# Reshaping a nanobody against an archaeal YbaK domain

The surface covered by this nanobody is a patch of helices, loops and a short strand, where nonpolar side chains lie among lysines and glutamates. It belongs to an archaeal YbaK/aminoacyl-tRNA synthetase-associated domain-containing protein. Every structure and binding outcome here is a computational prediction, and none was measured.

Target sequence: MGLEEVIESLGGEMINVGKPVKTVAQAVKATGVSPRQIIKSLVLISEKGPILAIVDGESKVSLEKIKQHFGEVRLATPEEVKEITGFEVGGVPPVGINIKTIVDPKVLENEFVIGGGGRIDKLCKLSPKKIVEYQKAEIIEIRE

Starting nanobody: EVQLVESGGGLVQAGGSLRLSCVASGISLENNLLAWYRQPPGNERDWVATIFGSKTSYADSVKGRFTVSRDNAKNTLYLQMNSLEPEDTATYYCWDQDNNIWGQGTLVTVSS

Co-folded model of the target and the binder:
Amino acid sequence: MGLEEVIESLGGEMINVGKPVKTVAQAVKATGVSPRQIIKSLVLISEKGPILAIVDGESKVSLEKIKQHFGEVRLATPEEVKEITGFEVGGVPPVGINIKTIVDPKVLENEFVIGGGGRIDKLCKLSPKKIVEYQKAEIIEIRE
Amino acid sequence: EVQLVESGGGLVQAGGSLRLSCVASGISLENNLLAWYRQPPGNERDWVATIFGSKTSYADSVKGRFTVSRDNAKNTLYLQMNSLEPEDTATYYCWDQDNNIWGQGTLVTVSS
């Protein structure tokens, strides 16, 4: 099942921006939503394997908090992101990647969120509850 | 009318325990994503715990001391708070994410 089909099956929507959208600011400009409704999907390498970490666009991820749960951890390189997920950095979606997924509770304070749409010129709109359910995500305080 | 009403707060000595209740009316809590938050005096509201289905999650500051649970028959969310510390002093709120409804809060004061 392709990413767009997954997004739609969760009641979400794929948004074709038509130009690169790699930053929170660019996503806000393209969609008009609050920065807290933008989510960042970060691929991390930990001692226990790769992790998909999801935080809101206003927050920075805390590697120290993640380390408390998963041991030593670092951001994946762009090559590792592509190898692990099949997506490029800047386009990583919050669903459709079969790795350990963790979500900061602030993400869930939104009715809907905007995340990567699988390519740098696409975004997706999803309920964060559906992200947690589909990815079988663990809710952990991971923001600074 | 749809409401969440918290109760069970009060004054307790450090090391003590309290159980908070959050009773829902006008909606069912079953299958909803439910959370407890707290707001310490003069500070922002902080996440405490979440229950969704059979899964529970906790802020690191309360893990091992607090337990969230739900009784579907009573339409009630609970927070069991053990080994209370003065830093746990806050107004505690229940939240139903599915309906985006907050309770009015119950004050917990932990004295040293």

Residues are numbered sequentially along each chain, not by an antibody scheme. At the outset, the nanobody's framework residues Y37, W47 and D60 met target E109, P105 and H69, respectively. CDR2 lay against target K129, V132, E133 and I139, while CDR1 and CDR3 reached L108, E109 and K129. Each trial altered the current lead, the best design up to that point, and was compared with it.

## Trial 1

Changing N to R at position 31 in CDR1 and T to M at position 50 in CDR2 was disfavored by the calculation. R31, like the asparagine, only grazed target K129. M50 extended the threonine's contact with target I139 to P105 and L108, but binder S57 lost its hold on I139. The bulkier methionine may have crowded its neighbor, although neither substitution was tested alone. Both were dropped.

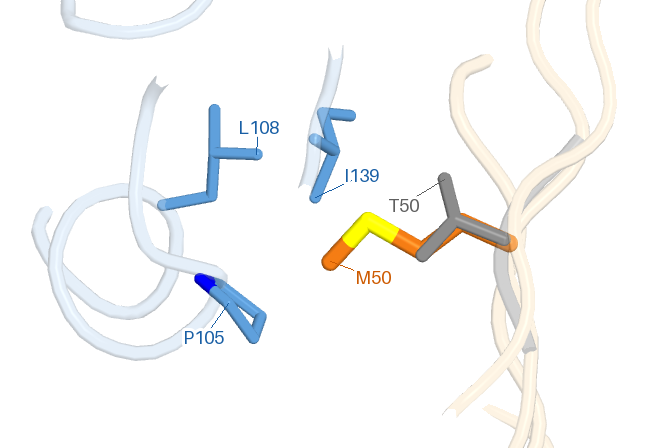
T to M at position 50 beside target P105, L108 and I139, with the old side chain gray, the new one orange and the target blue. These views use one predicted model apiece and draw its polar contacts as dashes; the description keeps to bonds found in a majority of the models.

## Trial 2

With K to R at position 55 in CDR2, the nanobody was predicted to bind more tightly. The lysine had made no lasting contact, whereas arginine rested against target K136 and hydrogen-bonded to the backbone of K136 and A137. Both residues are positive, so the gain probably came from arginine's guanidinium group, which can donate hydrogen bonds to several carbonyls at once. This variant became the current lead.

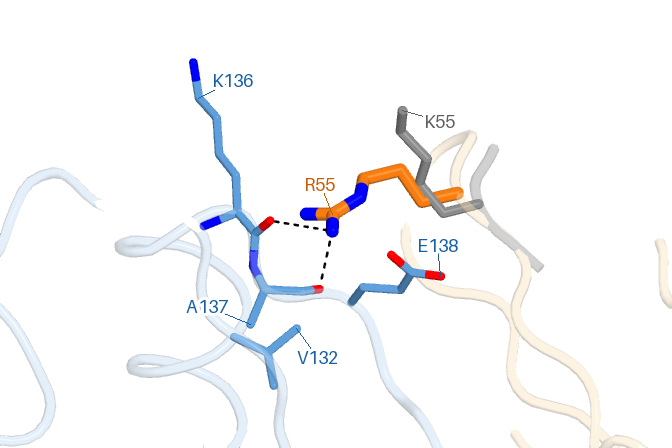
K to R at position 55, with target V132, K136, A137 and E138.

## Trial 3

The pairing of L to I at position 33 in CDR1 with W to Y at position 95 in CDR3 was predicted to be severely damaging. L33 had nestled against target L108 and K129, and W95 against E109. The variant could not be placed reliably on the target, so it was unclear whether the altered branching, the smaller ring or both were responsible. Neither substitution was kept.

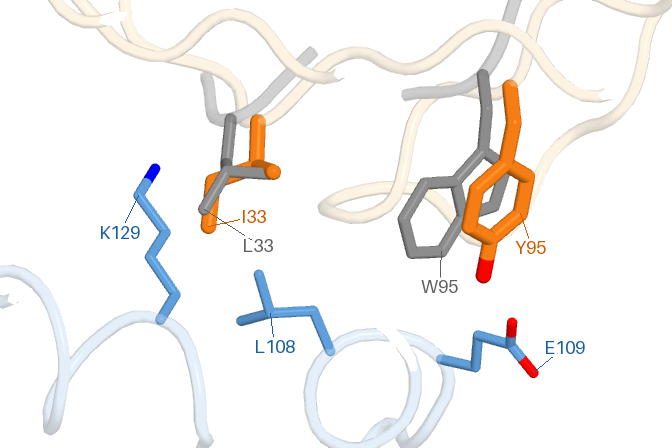
L to I at position 33 and W to Y at position 95, near target L108, E109 and K129.

## Trial 4

Substituting R to H at position 55 was computed to be highly unfavorable. Histidine merely brushed target A137, E138 and I139, making none of arginine's backbone hydrogen bonds. Binder Q97 also lost its bond to the backbone of target L108. The imidazole was probably too short to reach the same carbonyls, and R55 stayed.

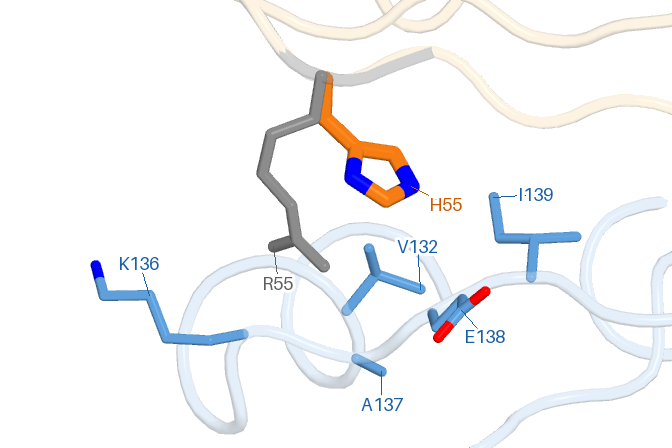
R to H at position 55, with target V132, K136, A137, E138 and I139.

## Trial 5

A variant carrying N to D at position 32 and L to G at position 33, both in CDR1, was far inferior by the score. N32 had only skimmed target K129, while L33 had covered L108 and K129. No dependable binding arrangement emerged. Losing the leucine's nonpolar surface was a plausible cause, but the added negative charge could not be excluded. The current lead stood.

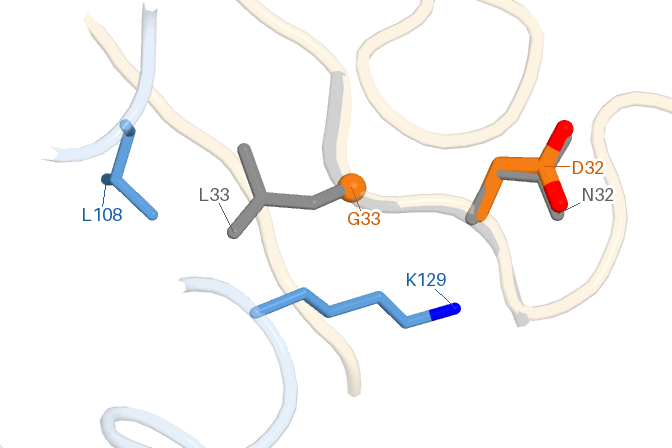
N to D at position 32 and L to G at position 33, laid onto the earlier pose near target L108 and K129.

## Trial 6

Together, F to L at position 52 in CDR2 and Q to F at position 97 in CDR3 were predicted to be advantageous. L52 preserved the phenylalanine's contacts with target K129, V132 and E133. Position 97 traded hydrogen bonds to the backbone of target L108 and N110 for packing against P128 and K129, whose ring and long aliphatic stem can suit an aromatic partner.

Elsewhere, binder W95 left target E109, and binder D60 gained a backbone hydrogen bond with target E141, though their negative charges came close. Both substitutions entered the current lead, with their separate contributions unresolved.

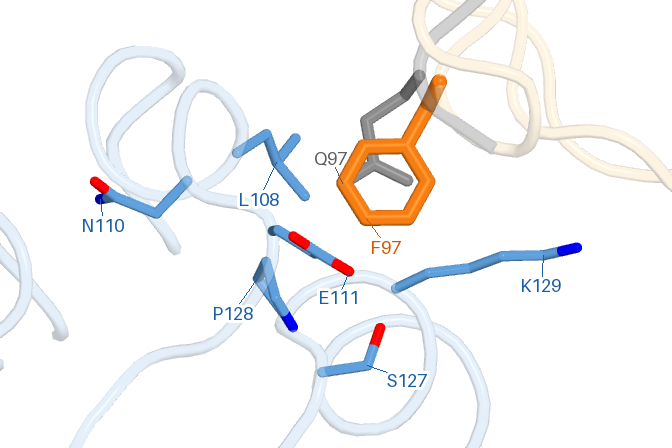
Q to F at position 97, with target L108, N110, P128 and K129.

## Trial 7

After L to Q at position 33, binding was predicted to be much weaker. The nanobody adopted a different pose: instead of covering target L108 and K129, Q33 lay against E138 and I139 and hydrogen-bonded to the backbone of A137 and I139. This suggested that the original pose relied on a nonpolar residue here, and that new hydrogen bonds did not compensate. L33 was retained.

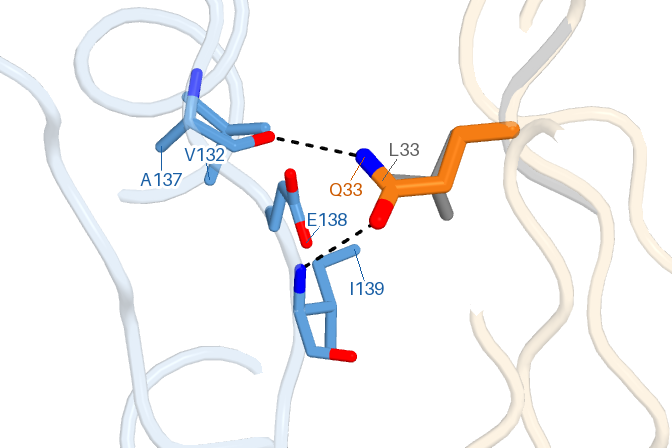
L to Q at position 33, with the old binder laid onto the new pose near target A137, E138 and I139.

## Trial 8

The calculation strongly disfavored F to R at position 97. Phenylalanine had leaned on target P128 and K129, and with arginine the complex could no longer be modelled convincingly. A positive charge beside K129 may have been repelled. The substitution was discarded.

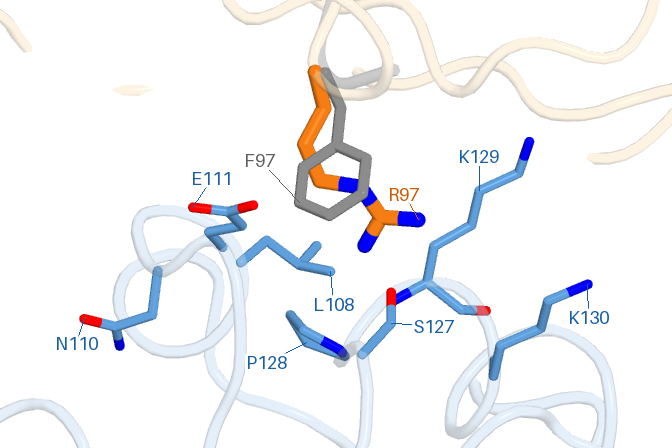
F to R at position 97, laid onto the earlier pose near target P128, K129 and K130.

## Trial 9

Making the substitution F to G at position 97 was computed to be unfavorable. Glycine held no steady contact where the ring had met target P128 and K129. Binder W95 returned to target E109, and binder D60 lost both its bond and its close approach to E141. The ring therefore seemed useful, although removing it cost less than replacing it with arginine. F97 remained.

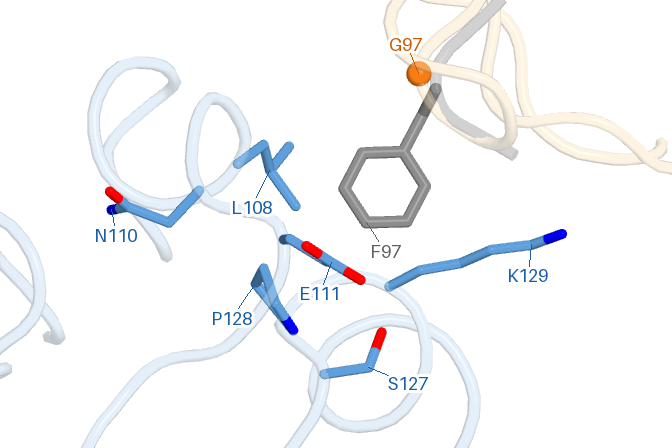
F to G at position 97, with target L108, P128 and K129.

## Trial 10

For L to G at position 52, the predicted damage was large. Leucine had covered target K129, V132 and E133, and the glycine variant found no trustworthy pose. Stripping the side chain probably left a gap against this helix, and may also have loosened CDR2. The current lead was unchanged.

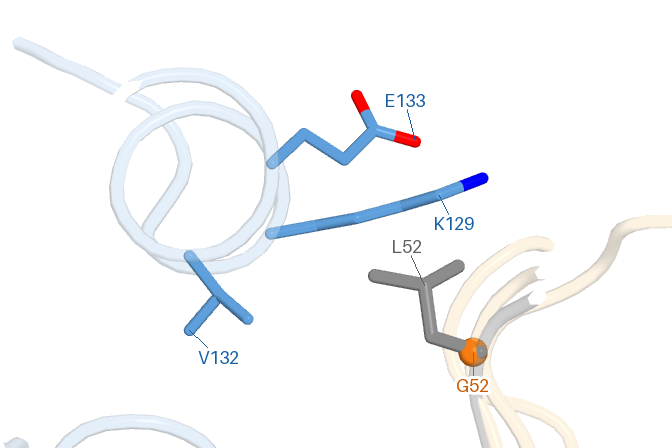
L to G at position 52, laid onto the earlier pose beside target K129, V132 and E133.

## Trial 11

The design with D to Y at position 98 in CDR3 was predicted to bind far more weakly. Aspartate had sat against target K129 and formed a salt bridge with it. The variant's placement was too uncertain to interpret, but a large neutral ring could not have supplied that charge pairing. D98 was kept.

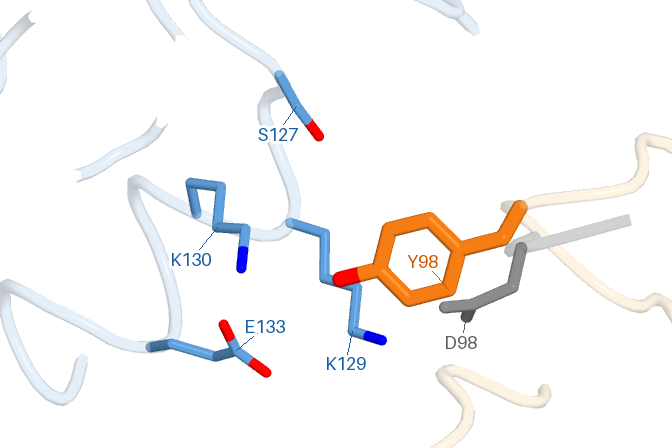
D to Y at position 98, laid onto the earlier pose near target S127, K129, K130 and E133.

## Trial 12

Combining R to N at position 55 with F to Y at position 97 proved much inferior by the score. Y97 kept the contacts with target P128 and K129, added L108, and hydrogen-bonded to S127 and the backbone of N110 and E111. N55, however, lost arginine's bonds and made no stable contact. Given the histidine result, losing R55 was the likelier cause, but tyrosine was never tested alone. Neither substitution was carried forward.

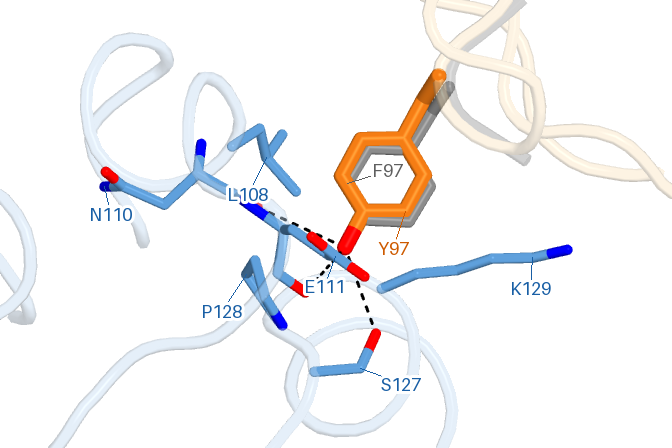
F to Y at position 97, with target L108, N110, E111, S127, P128 and K129.

## Trial 13

The calculation favored S to M at position 57 in CDR2. Serine had touched target I139 and hydrogen-bonded to its backbone. Methionine gave up that bond but lay across both E138 and I139. Binder R55 gained a bond to the backbone of target V132, while binder D60 lost its bond to E141. Broader nonpolar coverage of the strand, perhaps with a better-seated arginine, apparently outweighed the losses. M57 joined the current lead.

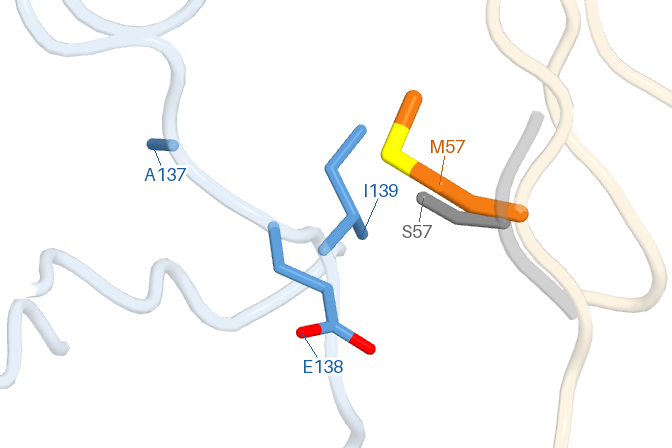
S to M at position 57, with target A137, E138 and I139.

## Trial 14

In this new background, R to H at position 55 was predicted to be very damaging. Arginine had been bonding to the backbone of target V132, K136 and A137, and the histidine variant yielded no credible complex. M57 evidently could not make up for its absence, so R55 stayed.

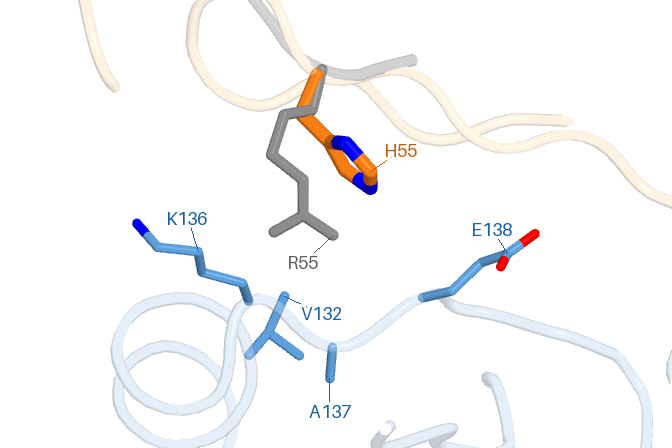
R to H at position 55, laid onto the earlier pose near target V132, K136, A137 and E138.

## Trial 15

The substitution L to I at position 52 was predicted to be tolerated, with essentially no change. In the current lead, leucine contacted target V132 and E133; isoleucine reached both and also K129. Nonpolar bulk seemed to matter more here than exact branching. With no clear gain, L52 was retained.

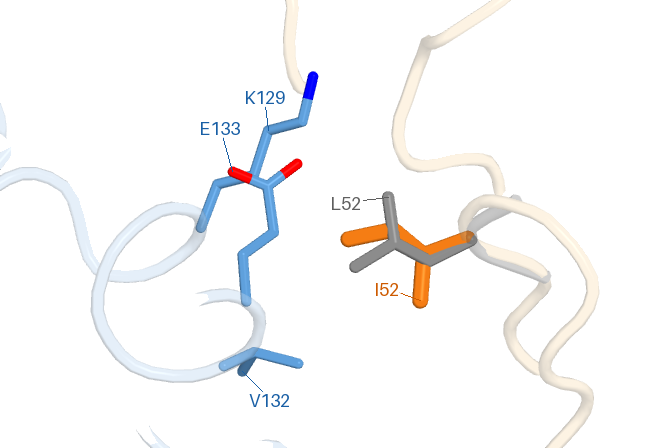
L to I at position 52, beside target K129, V132 and E133.

## What the target wants from a binder

The best design came from trial 13 and carried F to L at position 52, K to R at position 55, S to M at position 57 and Q to F at position 97. It was far superior to the start by the score, and its interface was modelled with confidence.

Final nanobody: EVQLVESGGGLVQAGGSLRLSCVASGISLENNLLAWYRQPPGNERDWVATILGSRTMYADSVKGRFTVSRDNAKNTLYLQMNSLEPEDTATYYCWDFDNNIWGQGTLVTVSS

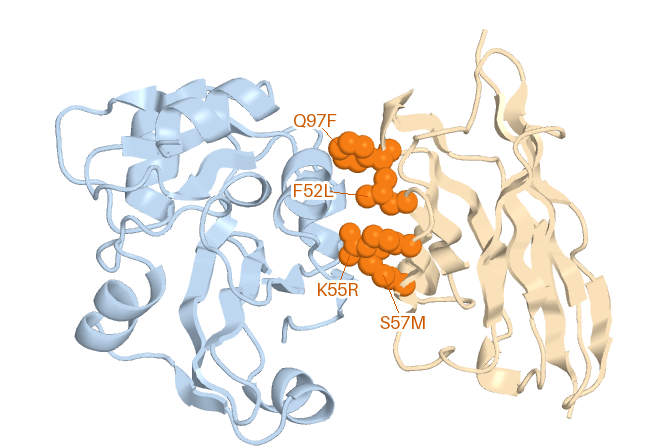
The final complex, with the target pale blue, the binder pale orange and the side chains that differ from the start as orange spheres.

The predictions favored nonpolar coverage of the target: leucine at binder position 33 against L108 and K129, leucine or isoleucine at 52 against V132 and E133, methionine at 57 over E138 and I139, and phenylalanine at 97 against L108, P128 and K129. They also favored two charged anchors, arginine at 55 for the backbone of target V132, K136 and A137, and aspartate at 98 for K129. Binder Y37, W47 and D60 met target E109, P105 and H69 in both the starting and final designs, but were never varied.

The calculations argued against glutamine at 33, glycine at 52 or 97, a shorter side chain at 55, arginine at 97 and tyrosine at 98. They also counseled against trusting extra contacts alone, since several variants gained some and were still predicted to bind more weakly.